The target was the response regulator MprA from Tautonia.

Target sequence: MAPRLLIVEDDFTLSEVWRTVFSARGWEVSVASSVAEGLARLDPAPDYLILDLQLPDGAGEAVLRRVRDSGLKTRVAVTTGSDDASRLAALEPEALFRKPVDVVDVWRLGSLSEAG

Its site was a mostly helical surface, with hydrophobic side chains flanked by polar and charged ones. The binder was an 80-residue helical minibinder.

Starting sequence: MAKLSARERRAIIREALRQMRAVFDRLKESVPPEEAPEYEEGVDKFLEIASKFGDPEHLQRIADSLKRILAEVQEEKRAQ

This is the structural model for those sequences.
């Protein structure tokens, strides 16, 4: 079964780069540009979630909270332009990347089977 | 802090887009055949938007990152 990636990001340039490079690795990729879309696309559960905290309709952490509250095994990489690290610690993202983000770093993390 | 003329800016954008296209073409070799049309459509859409709205420095950073990703993909295939 192909691994599933959900990207929740309103920056089209970033989301399309990630979609393209993960698709080339055989991932099934979904893209959402808002919190509401991200929540709607958690079924079926993604294996990897690239999640921007700064979205047009609210704080993206709501998507991460839903992942945790639903018991999904999704690996989550968070991107943010702000210092939200303490608020997110209890939700245990695999990684938190401060913007500007090097797309390679997020891609490498998602490509690893276990190591973070 | 280079000050770029409009001509220099366009040249950088064109070169970055060309480099990115070349990488996407190489990465397509790893895309399942049934997904290739959607992949090409996505690449075309990305390059169109980047051409119209992209910042030269930002696009060059993306191109450099994609080249590193391609190198890693090729290394994995060779080591497979």
């Amino acid at each position: 079964m192909a691994p599933r990636l959900l990207i929740v990001e309103d920056d089209f340039t970033l989301s399309e780069v990630w979609r393209t490079v993960f698709s080339a690795r055989g991932w099934e990729v979904s893209v959402a540009s808002s919190v509401a879309e991200g929540l709607a696309r958690l079924d079926p559960a993604p294996d990897y979630l690239i999640l921007d905290l700064q979205l047009p309709d609210g704080a993206g952490e709501a998507v991460l909270r839903r992942v945790r509250d639903s018991g999904l095994k999704t690996r989550v990489a968070v991107t943010t332009g702000s210092d939200d690290a303490s608020r997110l610690a209890a939700l245990e993202p695999e990684a938190l990347f401060r913007k500007p983000v090097d797309v390679v770093d997020v891609w490498r993390l998602g490509s690893l089977s276990e190591a973070g | 802090m280079a000050k770029l003329s409009a001509r220099e800016r366009r040249a950088i954008i064109r070169e970055a887009l060309r480099q990115m296209r070349a990488v996407f073409d190489r990465l397509k070799e790893s895309v399942p055949p049934e997904e290739a049309p959607e992949y090409e459509e996505g690449v075309d859409k990305f390059l169109e938007i980047a051409s119209k709205f992209g910042d030269p420095e930002h696009l060059q950073r993306i191109a450099d990152s994609l080249k590193r990703i391609l190198a890693e993909v090729q290394e994995e295939k060779r080591a497979q």

On the target, the site spanned two stretches, D11 to R25 and P100 to R108. All structures and binding outcomes here were predicted by computer, not measured. Each variant was compared with the parent sequence, meaning the best design up to that point, and every mutation was in the binder.

The first mutation, I62→V, shortened a helix 3 residue that rested against target V17. Predicted binding was essentially unchanged, and the parent sequence stayed. Valine still reached V17, suggesting that the extra methyl group added little.

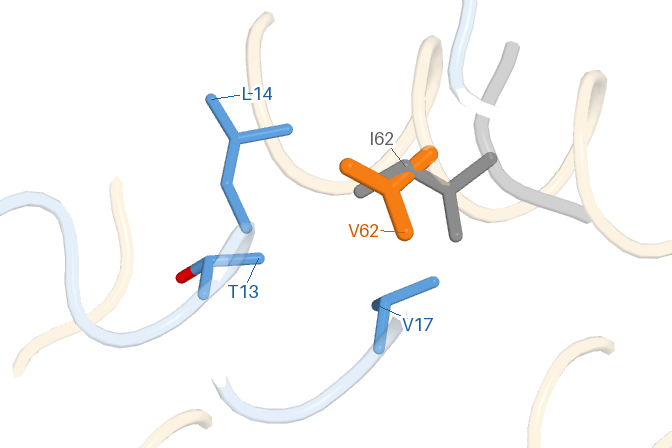
Binder I62→V near target T13, L14 and V17, with the old side chain gray, the new one orange and target residues blue. In every panel, a dashed line is a polar contact in that particular model; only those that persist from model to model count as bonds in the text.

E76→Q removed the charge from a helix 3 glutamate paired with target R25. Predicted affinity held about level, and the mutation was not kept. Glutamine hydrogen-bonded to R25, which binder V73 now also touched, perhaps offsetting the lost salt bridge.

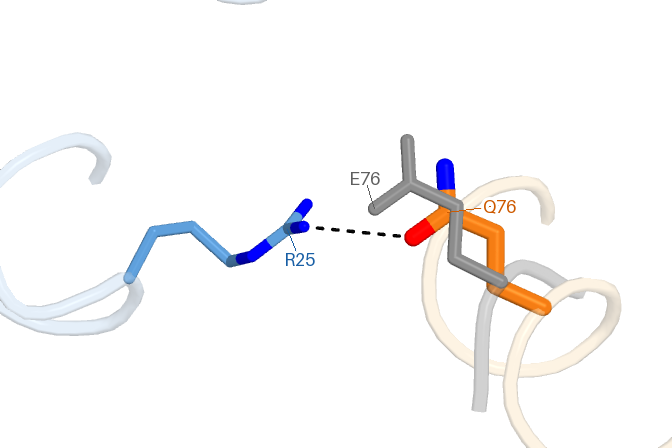
Binder E76→Q beside target R25.

G42→F and I69→W enlarged a helix 2 glycine that grazed target E16 and a helix 3 isoleucine nestled among target V21, V104 and W107. This variant ranked worse. It could not be placed reliably on the target, possibly because one or both rings crowded the interface.

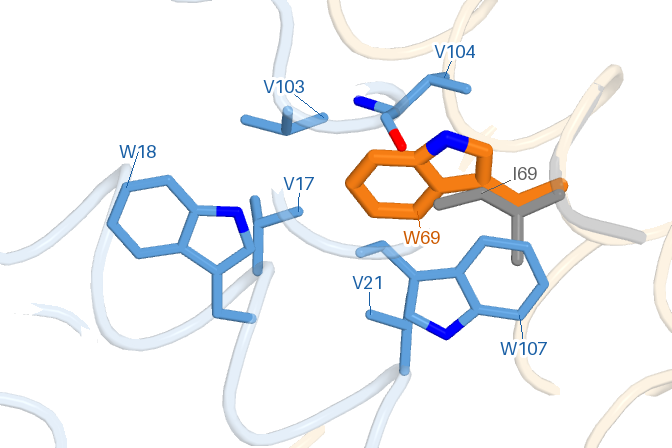
Binder I69→W, overlaid on the parent's pose, among target V21, V104 and W107.

A50→D put a carboxylate on helix 2, where alanine had made no lasting target contact. Predicted binding was much stronger, and this became the parent sequence. Aspartate lay against target T13 and hydrogen-bonded to it, while binder E38 gained a salt bridge to target R19. A short acceptor meeting the threonine hydroxyl probably anchored this end of the interface.

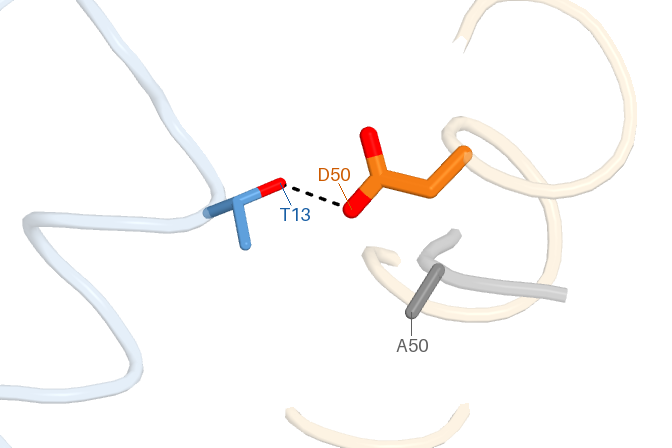
Binder A50→D beside target T13.

D50→Y exchanged that partner of target T13 for a phenol ring. Predicted affinity decreased sharply, and no dependable binding arrangement emerged. Tyrosine can hydrogen-bond too, but its hydroxyl likely reached too far to stand in for aspartate.

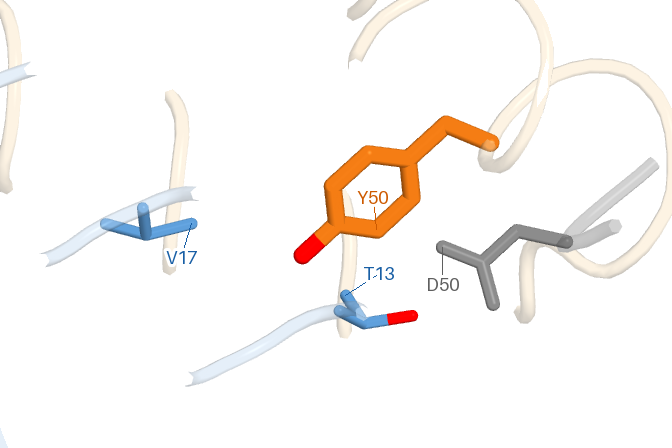
Binder D50→Y with target T13 and V17.

I49→F, E72→S and E76→Y came together. On helix 2, I49 had brushed target F12; on helix 3, E72 had leaned on target W107 and paired with R108, and E76 with target R25. The predicted effect was strongly negative, and the binder's placement became uncertain. Removing two salt bridges was a plausible cause, though no mutation was isolated.

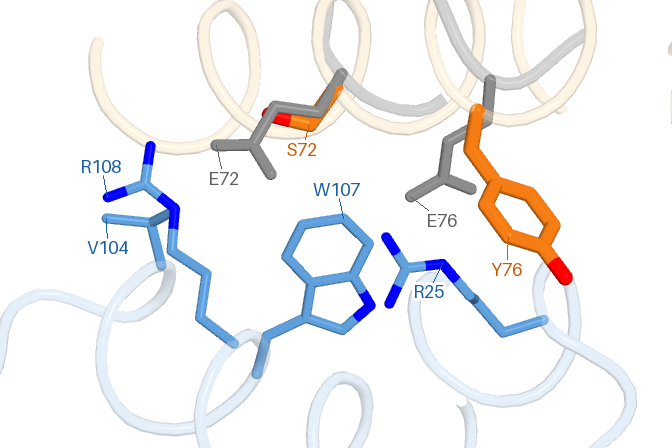
Binder E72→S and E76→Y, overlaid on the parent's pose, near target R25, W107 and R108.

D50→W put an indole in place of the aspartate bonded to target T13. Predicted binding was far weaker, with no trustworthy fit to inspect. As with tyrosine, a bulky ring seemed a poor substitute for a compact hydrogen-bond acceptor.

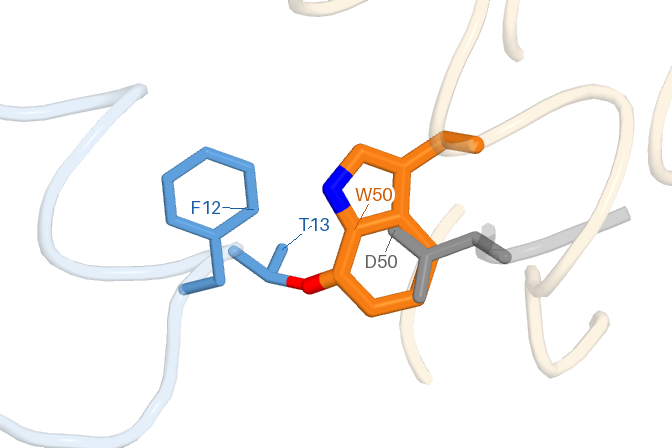
Binder D50→W with target F12 and T13.

Y39→E and I49→Y altered two helix 2 residues that lightly touched target T20 and F12, respectively. The pair ranked far worse. The model settled on no clear complex, so contacts could not show which mutation was responsible.

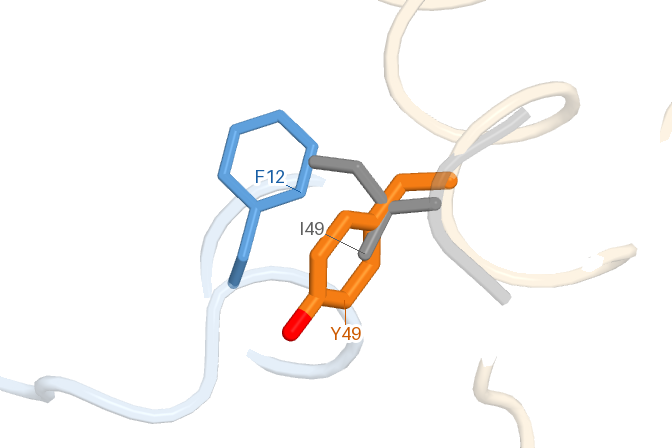
Binder I49→Y beside target F12.

Y39→R and I49→H changed the same two light contacts, joined by H58→Q on helix 3, where histidine had hydrogen-bonded to target D11 and rested on L14. Predicted affinity was lower. None of the new side chains held a steady contact, and binder D50 lost its hydrogen bond to target T13, which may have contributed.

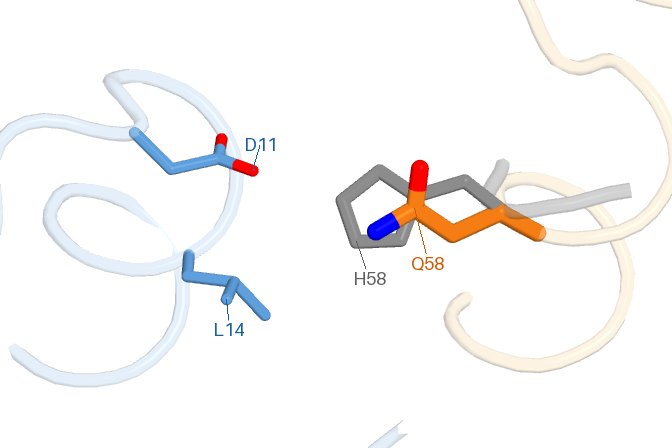
Binder H58→Q near target D11 and L14.

I49→H and H58→Q were then combined with V73→S, at a helix 3 valine lying against target W107. Predicted affinity increased, and all three mutations entered the parent sequence. H49 sat against target F12, Q58 kept the bond to target D11 and touched T13, and S73 only skimmed W107. The contrast with the preceding variant suggested that Y39→R had been harmful, although position 73 also differed.

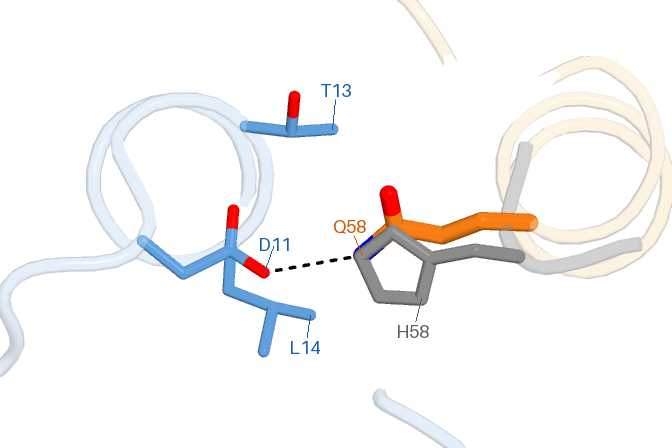
Binder H58→Q with target D11, T13 and L14.

V31→R changed a loop residue touching target A24, alongside R68→K, at the partner of target D102, and I69→L, in the cluster of target V21, V104 and W107. Predicted binding weakened greatly. K68 kept the salt bridge and L69 the same neighbours, but R31 only grazed target S23 and A24, and binder E72 slipped off W107. Side-chain shape may have mattered, but the cause could not be assigned.

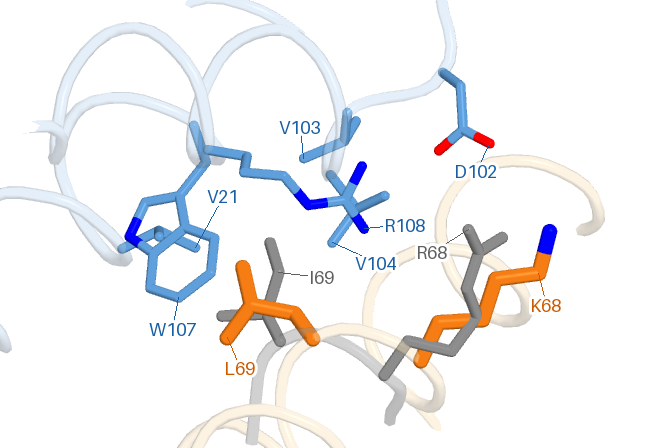
Binder I69→L and R68→K among target V21, D102, V104 and W107.

V43→R and F46→M lay on helix 2, where valine had just reached target T20 and phenylalanine had covered target F12, T13, E16 and V17. The predicted effect was neutral, and neither was retained. R43 brushed E16, while M46 kept all of the ring's partners except V17, so a flexible hydrophobic chain apparently did much the same job.

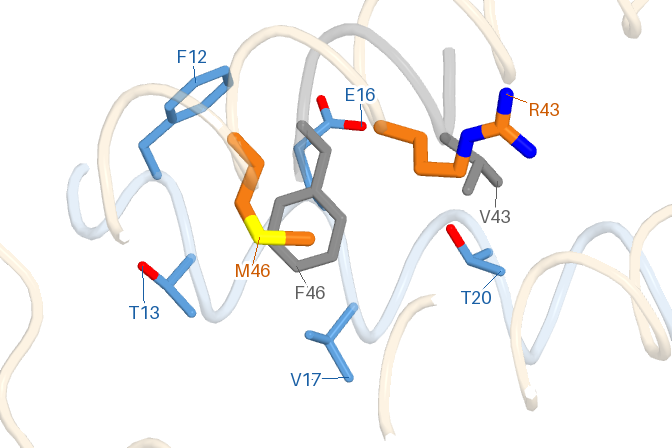
Binder F46→M and V43→R near target F12, T13, E16, V17 and T20.

On helix 1, M20→F and L27→V replaced a methionine in faint contact with target V17 and a leucine resting on target A24. Predicted affinity was much lower. F20 found no stable partner, and V27 still met A24. These small contact changes did not explain the loss; disturbed packing within the binder was one possibility.

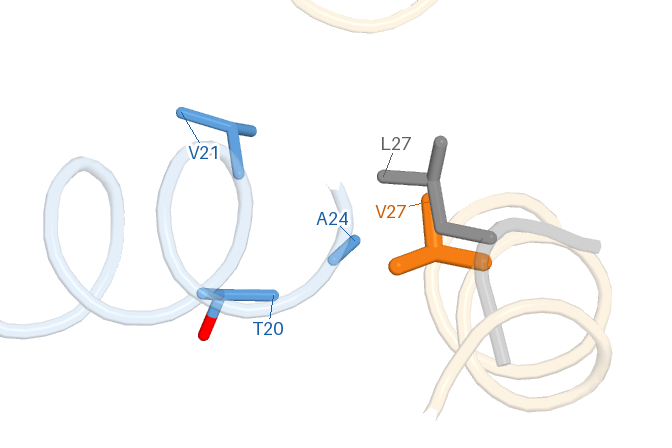
Binder L27→V near target T20, V21 and A24.

Y39→W enlarged the helix 2 ring that now lay against target T20. The predicted effect was positive, and tryptophan joined the parent sequence. It spread over target T20, S23 and A24 and hydrogen-bonded to the T20 backbone. The indole probably suited these small residues by offering both a broad face and an NH donor.

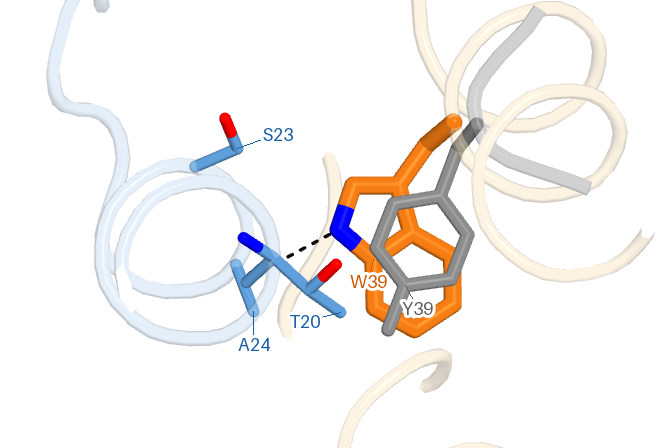
Binder Y39→W with target T20, S23 and A24.

W39→Q, H49→F and S73→W replaced that indole, the histidine on target F12 and the serine at the edge of target W107. The variant ranked much worse. Q39 touched target R19 instead, and F49 had no steady contact, although W73 reached target V21, A24, R25 and W107. Losses along helix 2 may have outweighed those additions, or W73 may itself have fitted poorly.

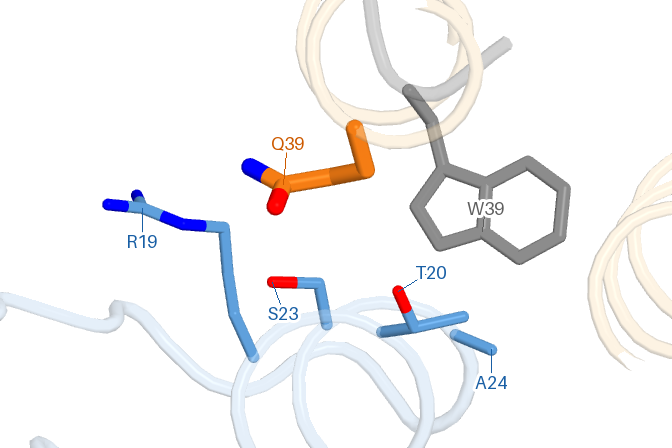
Binder W39→Q near target R19, T20, S23 and A24.

I62→V again trimmed the residue on target V17, this time with S73→V, restoring valine where serine had scarcely met target W107. Predicted binding was stronger, and both mutations were carried forward. V62 kept its contact, V73 settled against W107, and binder D50 shifted its packing from target T13 to F12. Since I62→V had been neutral in an earlier background, the renewed hydrophobic contact with W107 was the likelier cause.

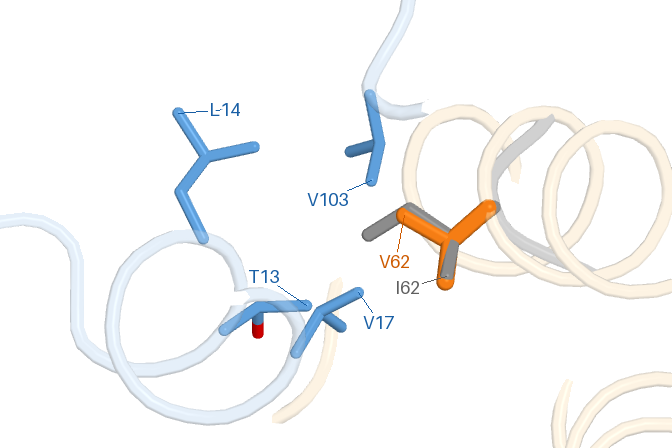
Binder I62→V among target T13, L14, V17 and V103.

E72→Q and E76→L neutralized the glutamates paired with target R108 and R25. Predicted affinity decreased steeply. Q72 still lay on target W107, but both salt bridges were gone and L76 had no consistent partner. Given the earlier tolerance of E76→Q, the loss probably reflected a need for charge at 72, a polar group at 76, or both.

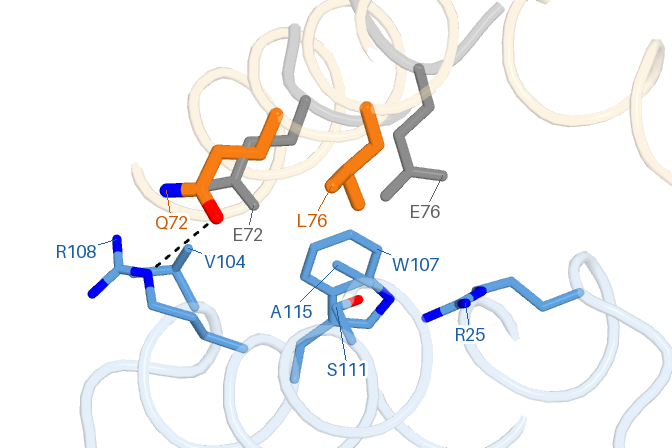
Binder E72→Q and E76→L near target R25, W107 and R108.

The best design overall carried Y39→W, I49→H, A50→D, H58→Q and I62→V. Its interface was modelled with confidence, and its predicted affinity was far higher than that of the starting design.

Final sequence: MAKLSARERRAIIREALRQMRAVFDRLKESVPPEEAPEWEEGVDKFLEHDSKFGDPEQLQRVADSLKRILAEVQEEKRAQ

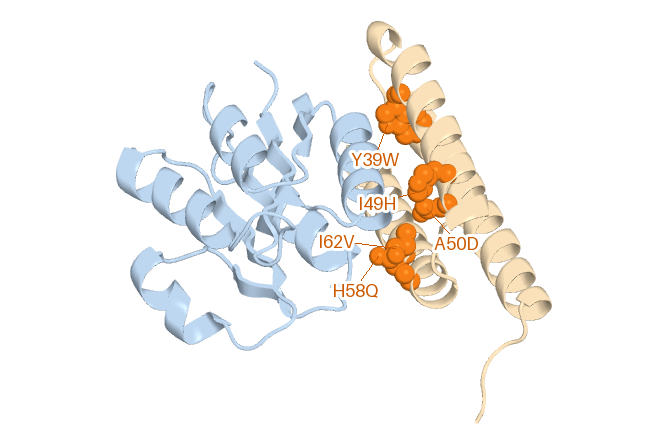
The whole final complex, with the target pale blue, the binder pale orange and side chains that differ from the start as orange spheres.

The predictions most clearly favored two binder residues: a short acceptor, D50, for target T13, and a broad aromatic donor, W39, across target T20, S23 and A24. Between the polar edges, binder F46, V62, I69 and V73 supplied hydrophobic cover for target V17, V21, V104 and W107. Support for the remaining positions was less direct, but pointed to binder H49 against target F12, Q58 bonded to target D11, a positive residue at 68 for target D102, an acid at 72 for target R108, and an acid or amide at 76 for target R25. The predictions disfavored large aromatics at binder position 50, along with combinations that put charge or glutamine at 39, added bulk at 42 and 69, reshaped helix 1 at 20 and 27, or removed the acids at both 72 and 76.